Researcher: A glutamate sits at the end of an alanine-rich helix on our target, a heavy-metal-associated domain-containing protein from Burkholderiales. The binder is a nanobody, numbered sequentially along its chain.

Target: MPEHTLLIPDLNCDHCVRSVTAALRALDPQAQVQVKLSQRLVQVITEATPAAVALALTAEGYPPQVEKD

Starting nanobody: QVQLQESGGGLVQPGGSLRLSCAASGSISDAIHNGWYRQPPGKQREWVATIFRGGETAYADSVKGRFAISRDNAKNTVYLQMNDLKPEDTAVYYCNARYKGSDSWGQGTQVTVSS

The predicted pose of the binder on its target:
Amino acid sequence: MPEHTLLIPDLNCDHCVRSVTAALRALDPQAQVQVKLSQRLVQVITEATPAAVALALTAEGYPPQVEKD
Amino acid sequence: QVQLQESGGGLVQPGGSLRLSCAASGSISDAIHNGWYRQPPGKQREWVATIFRGGETAYADSVKGRFAISRDNAKNTVYLQMNDLKPEDTAVYYCNARYKGSDSWGQGTQVTVSS
């Protein structure tokens, strides 16, 4: 499954980590989610498209920024 | 708590079509997104399609171009139009509604594609 890395500027607390994880698993129950709170980064392995991931997070109040290395 | 019930499953020949319905016991206009998932025999439940509150849709690569998700807020019903069905589409299909802070799942409807 593809891996996505997303910067989420509004990711600022442990409560937010749980919310983001729940949002991604609500989109794809098989999603593997790792949150790096101090960096405001989320790493997710999912068959859901990047657009679907971004839409799901945005709908829950955590719009990601497009990140390019 | 909104309850969901799928219908429209059945036995169909390869190349055929089915339309699944997901009737909700309450309003779906407040749902963040609605989705269809499937569990093939002996496999984990996999994502198929999602429709978001704003009307945006997304599909798994395996169904793109063959399946279409839609939503009728007045009828509190979500649909999955499945065209050009293949044996690998055989699965139990589940619908889901995501609300802020909660999920609702249906009990599933069997779709079997066999000659």
């Amino acid at each position: 499954m593809p891996e996505h890395t997303l910067l989420i500027p509004d990711l600022n607390c442990d409560h937010c980590v749980r919310s983001v994880t729940a949002a991604l698993r609500a989109l794809d129950p098989q999603a593997q989610v790792q949150v790096k709170l101090s960096q405001r980064l989320v790493q997710v392995i999912t068959e859901a498209t990047p657009a679907a991931v971004a839409l799901a997070l945005t709908a829950e109040g955590y719009p990601p920024q497009v990140e390019k290395d | 708590q909104v309850q969901l019930q799928e219908s429209g499953g059945g036995l169909v020949q390869p190349g055929g079509s089915l339309r699944l319905s997901c009737a909700a016991s309450g309003s779906i206009s407040d749902a963040i997104h609605n989705g269809w998932y499937r569990q093939p025999p002996g496999k984990q439940r996999e994502w198929v399609a999602t429709i978001f509150r704003g009307g945006e849709t997304a599909y798994a690569d395996s169904v793109k171009g063959r399946f279409a998700i839609s939503r009728d807020n007045a009828k509190n019903t979500v649909y999955l139009q499945m065209n050009d069905l293949k044996p690998e589409d055989t699965a139990v299909y589940y619908c889901n509604a995501r609300y802020k802070g909660s999920d609702s799942w249906g009990q599933g409807t069997q779709v079997t594609v066999s000659s």

Modeller: That glutamate is the target's E60, which starts out in a salt bridge with the binder's R98. The binder's CDRs cover a largely nonpolar patch on two helices, while its framework meets neighbouring loops. All structures and binding changes here are computed, with nothing measured at the bench.

Researcher: The first step changes the binder's F52Y in CDR2 and D103S in CDR3. What happens?

Modeller: A large predicted loss. F52 rests on the target's A52, L55 and A56, while D103 grazes its A26. The variant has no reliable pose, so neither change can be singled out.

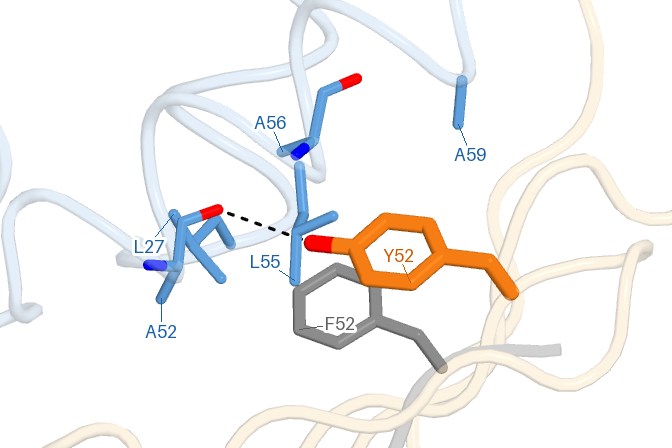
F52Y near the target's A52, L55 and A56, with the old side chain gray, the new one orange and target residues blue. Only one of the repeated predictions is pictured each time, with dashes for its possible hydrogen bonds; the text counts only contacts that most of the models share.

Researcher: What about H33F in CDR1 with Y59I in CDR2?

Modeller: The pair is predicted to boost binding and becomes the running best. H33 only skims the target's A26, L27 and A56, whereas F33 packs against all three, plausibly because a nonpolar ring suits them. Binder position 59 brushes the target's T49 either way. The binder's N96 also gains a hydrogen bond to the target's A26 backbone, R98 reaches its A22, and D103 settles against its A26.

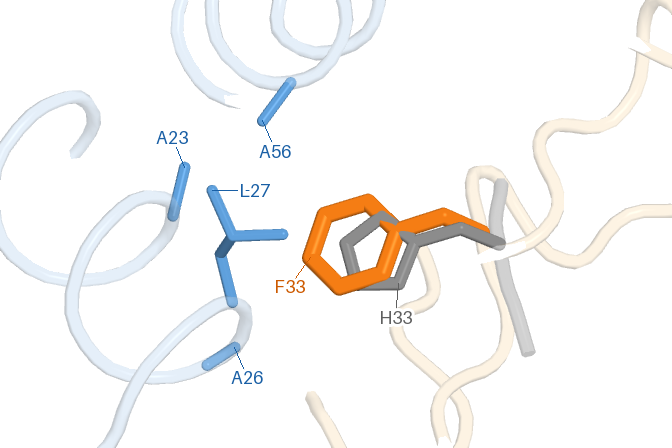
H33F beside the target's A26, L27 and A56.

Researcher: Next come I32V in CDR1 and F52M.

Modeller: They are predicted to diminish binding sharply. I32 lies against the target's A59. Valine is shorter and methionine lacks F52's flat ring, so both might loosen the packing, but no dependable pose emerges to show it.

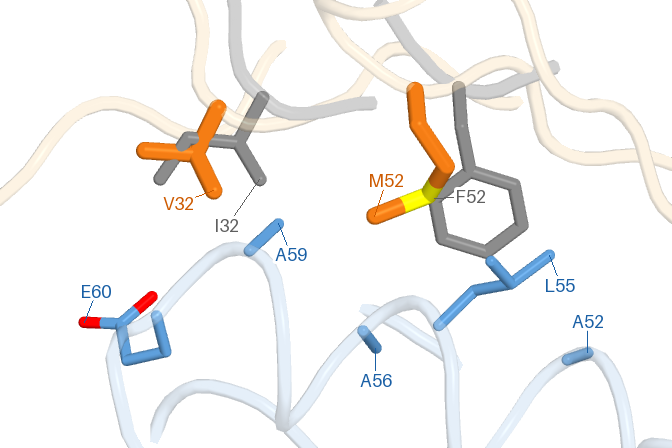
F52M and I32V with the target's A52, L55, A56 and A59.

Researcher: And F52K with R98I in CDR3?

Modeller: The predicted loss is large, and the variant's placement is uncertain. Lysine brings charge to F52's nonpolar patch, while isoleucine cannot reproduce R98's salt bridge to the target's E60. Either could be costly.

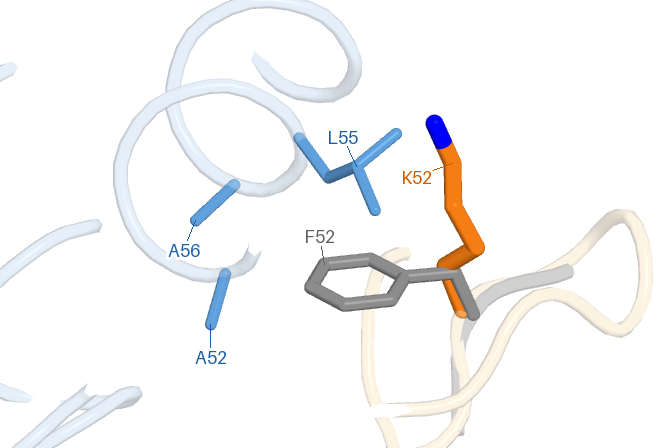
F52K overlaid on the earlier pose, by the target's A52, L55 and A56.

Researcher: Suppose R98I comes with F52Y instead?

Modeller: Again a large predicted loss, without a trustworthy pose. Tyrosine keeps the ring but adds a hydroxyl near nonpolar target side chains, and the charge at binder position 98 is still missing.

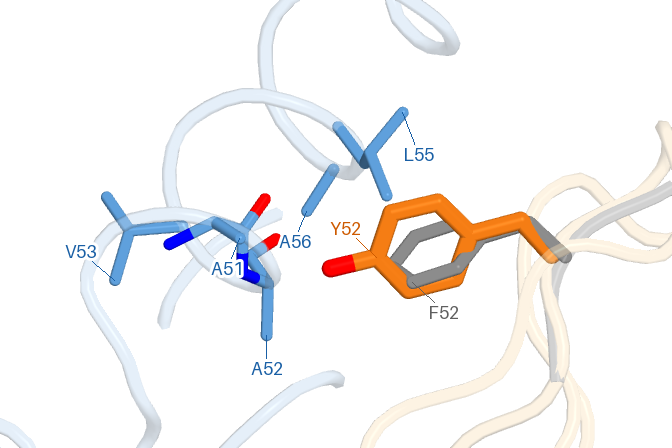
F52Y overlaid on the earlier pose, near the target's A52, L55 and A56.

Researcher: How do N96G and D103E, both in CDR3, fare?

Modeller: They give a predicted loss. Glycine has no side chain to make N96's hydrogen bond to the target's A26 backbone, and E103 only grazes that alanine, where D103 packs against it. Both weakened contacts may contribute.

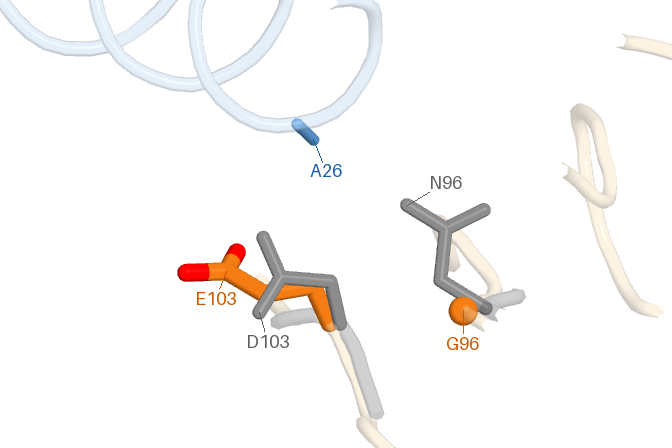
D103E and N96G around the target's A26.

Researcher: What does E56Y in CDR2 do alongside R98Y?

Modeller: Together they are predicted to diminish binding greatly. The binder's E56 leans on the target's L55, and R98 spans its A22, A26 and E60. No convincing pose remains, though a neutral tyrosine could not keep the salt bridge.

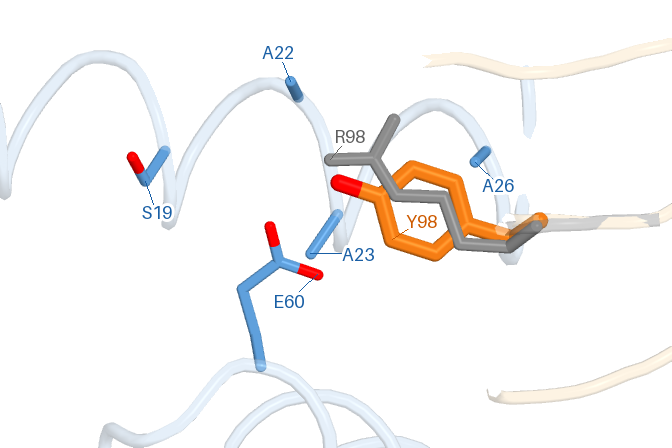
R98Y overlaid on the earlier pose, near the target's A22, A26 and E60.

Researcher: Then I32Y with R98K?

Modeller: This step brings a large predicted loss and no settled pose. Tyrosine is bulkier than the isoleucine against the target's A59. Lysine preserves R98's charge but has less reach and fewer hydrogen-bond donors. Their effects cannot be separated.

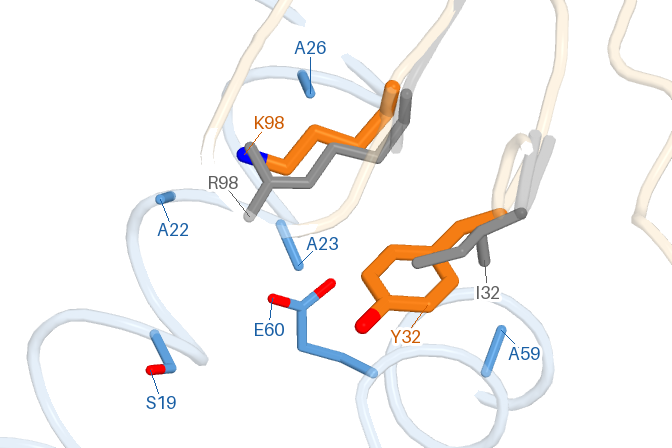
R98K and I32Y overlaid on the earlier pose, by the target's A26, A59 and E60.

Researcher: How about I32K and E56Q?

Modeller: A predicted gain, and both join the running best. K32 still lies along the target's A59 and adds a second salt bridge to its E60, a natural fit for a hydrocarbon stem with a charged tip. Q56 keeps the contact with the target's L55 while shedding a negative charge, which may help too. The binder's D103 slips back to a light touch on the target's A26.

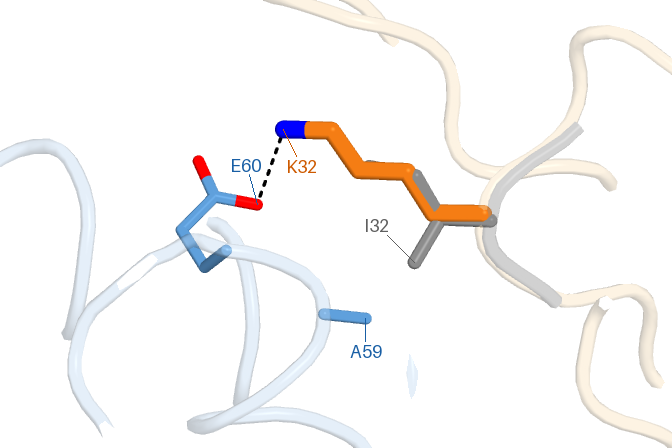
I32K beside the target's A59 and E60.

Researcher: What follows from F33R and N34T in CDR1?

Modeller: The predicted loss is steep, leaving no credible pose. N34 has no steady target contact, whereas F33 covers the target's A26, L27 and A56. Charge on that nonpolar patch is a plausible cause, although threonine could also disturb the binder's loop.

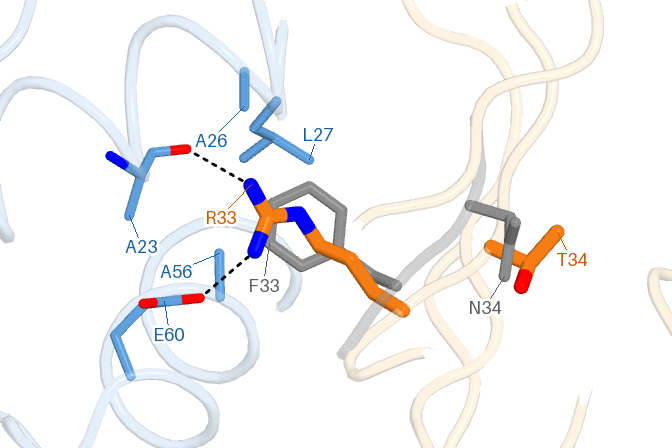
F33R and N34T with the target's A26, L27, A56 and E60.

Researcher: And F52K paired with D103E?

Modeller: They are predicted to diminish binding severely, and the pose is unresolved. D103 hardly meets the target's A26, while F52 covers its A52, L55 and A56. Lysine on those nonpolar residues is the likelier problem, though it is not isolated.

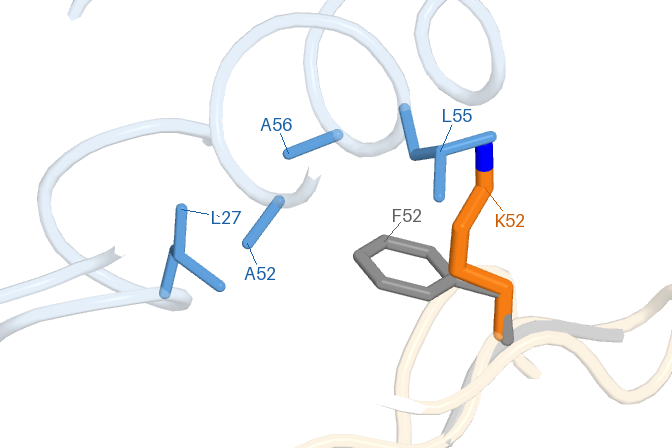
F52K overlaid on the earlier pose, among the target's L27, A52, L55 and A56.

Researcher: What if D103E accompanies R98K?

Modeller: That is a predicted loss. E103 now packs against the target's A26. K98 touches it too, but loses arginine's contact with the target's A22 and the salt bridge to its E60. Positive charge alone seems insufficient at this binder position.

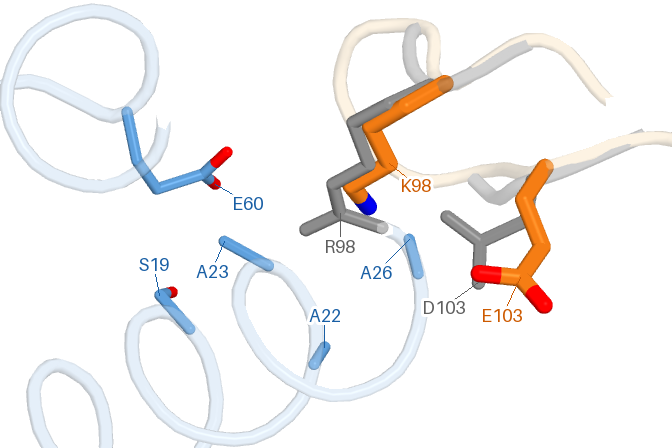
R98K and D103E near the target's A22, A26 and E60.

Researcher: Take T50Y in CDR2 with R98L.

Modeller: A large predicted loss results, with no reliable placement. The binder's small T50 fits against the target's L27, where tyrosine might be crowded, and leucine cannot replace R98's pairing with the target's E60.

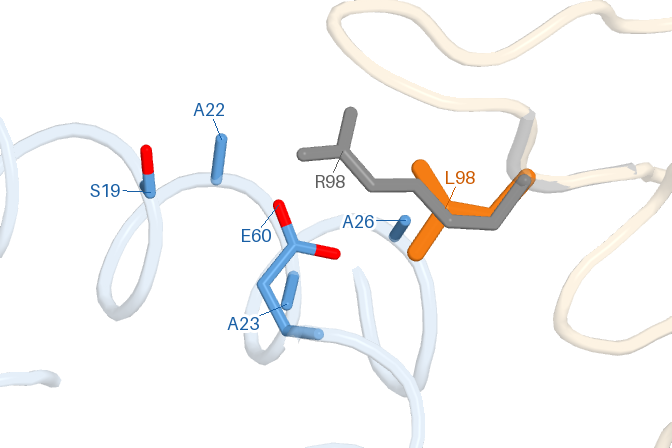
R98L overlaid on the earlier pose, by the target's A22, A26 and E60.

Researcher: What about G54L in CDR2 and D103T?

Modeller: These are predicted to boost binding, so both enter the running best. T103 packs against the target's A26, which D103 only brushes, and an uncharged side chain with a methyl group may suit alanine better. Binder position 54 has no steady contact before or after, so contacts cannot explain any share it has.

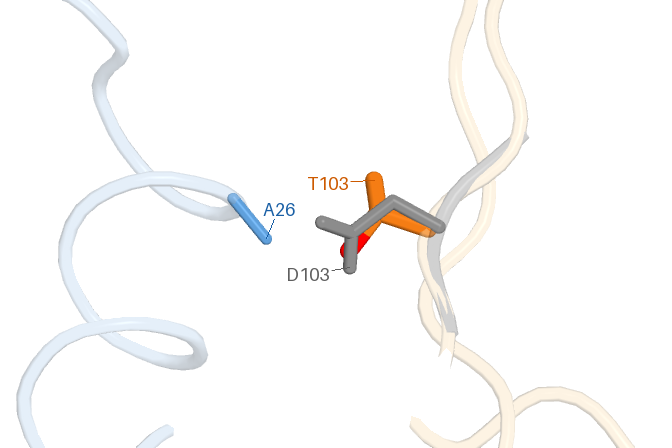
D103T next to the target's A26.

Researcher: How do F52I and Q56N compare?

Modeller: They amount to a predicted loss. I52 keeps the target's L55 and reaches its A59, but gives up its A52 and A56. N56 still meets the target's L55. The binder's K32 and F33 pick up contacts while its W47 loses the target's E47. Isoleucine may cover this patch less well than a ring.

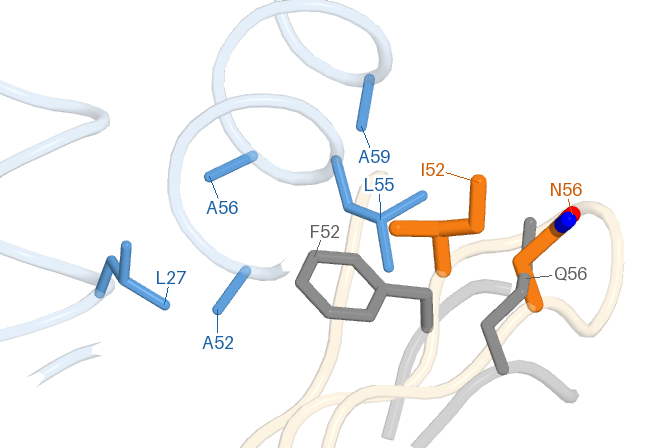
F52I and Q56N by the target's A52, L55, A56 and A59.

Researcher: And N34A with I59Y?

Modeller: Predicted binding is essentially unchanged, and the running best stays. Binder position 34 still has no steady contact, and either side chain at 59 just grazes the target's T49. This suggests that H33F drove the earlier gain it shared with Y59I.

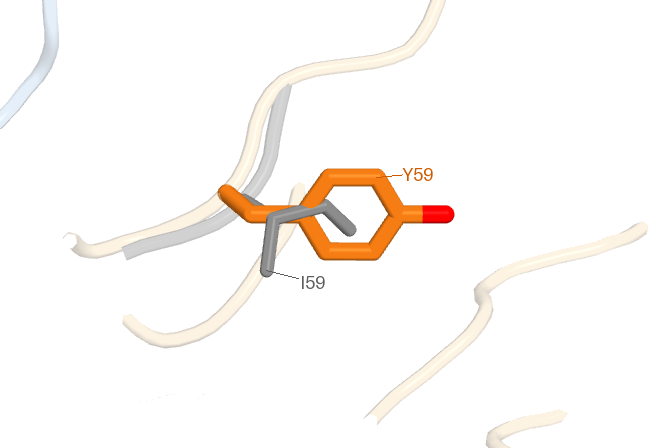
I59Y, with no target residue close enough to be drawn.

Researcher: What happens with N96G and R98P?

Modeller: They are predicted to diminish binding markedly. G96 forfeits the hydrogen bond to the target's A26 backbone, and P98 touches A26 but loses the target's A22 and E60. The binder's T103 also leaves A26. New contacts from the binder's K32 and A58 apparently cannot compensate.

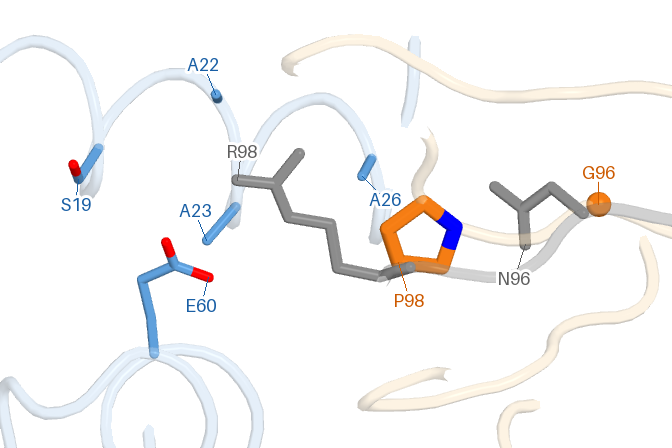
R98P and N96G near the target's A22, A26 and E60.

Researcher: And A58N in CDR2 with N96Y?

Modeller: A large predicted loss. N58 improves on alanine's faint contacts, hydrogen-bonding to the target's T49 and packing on its A51 and A52. But Y96 merely skims the target's A26 and L27, losing the backbone bond. In the binder's framework, Y37 loses its hydrogen bond and packing with the target's L27, and W105 leaves the target's P29, which R45 now touches. The bulky tyrosine may be displacing its neighbours.

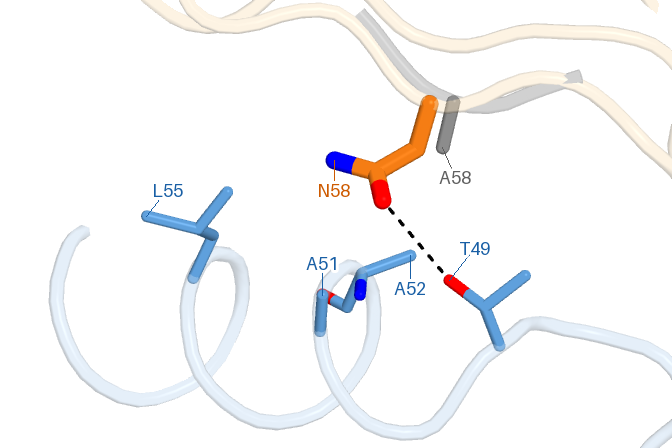
A58N with the target's T49, A51 and A52.

Researcher: Which design is best overall?

Modeller: The one carrying I32K, H33F, G54L, E56Q, Y59I and D103T. It shows a large predicted gain over the start, with a confidently modelled interface.

Final nanobody: QVQLQESGGGLVQPGGSLRLSCAASGSISDAKFNGWYRQPPGKQREWVATIFRLGQTAIADSVKGRFAISRDNAKNTVYLQMNDLKPEDTAVYYCNARYKGSTSWGQGTQVTVSS

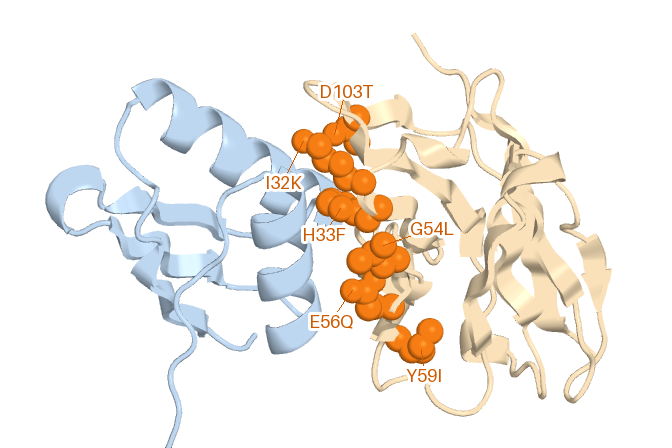
The final complex, with the target pale blue, the binder pale orange and side chains that differ from the start as orange spheres.

Researcher: So what does this target want from a binder?

Modeller: The predictions favor nonpolar rings on its helices: the binder's F33 over the target's A26, L27 and A56, and F52 over its A52, L55 and A56. They favor two positive side chains, K32 and R98, around the target's E60. The backbone at the target's A26 and L27 takes hydrogen bonds from the binder's N96 and Y37.

Around that core, the binder's T50, Q56 and T103 offer modest, uncharged side chains to the target's L27, L55 and A26, respectively. The framework's Q44, W47 and W105 cover the target's loops, while binder positions 34 and 59 look more tolerant.

The predictions argue against putting charge at binder positions 33 or 52, or replacing F52, N96 or R98, even with similar residues such as tyrosine at 52 or lysine at 98. Every step altering one of those three is a predicted loss, though changes always come in pairs, so individual contributions remain inferences.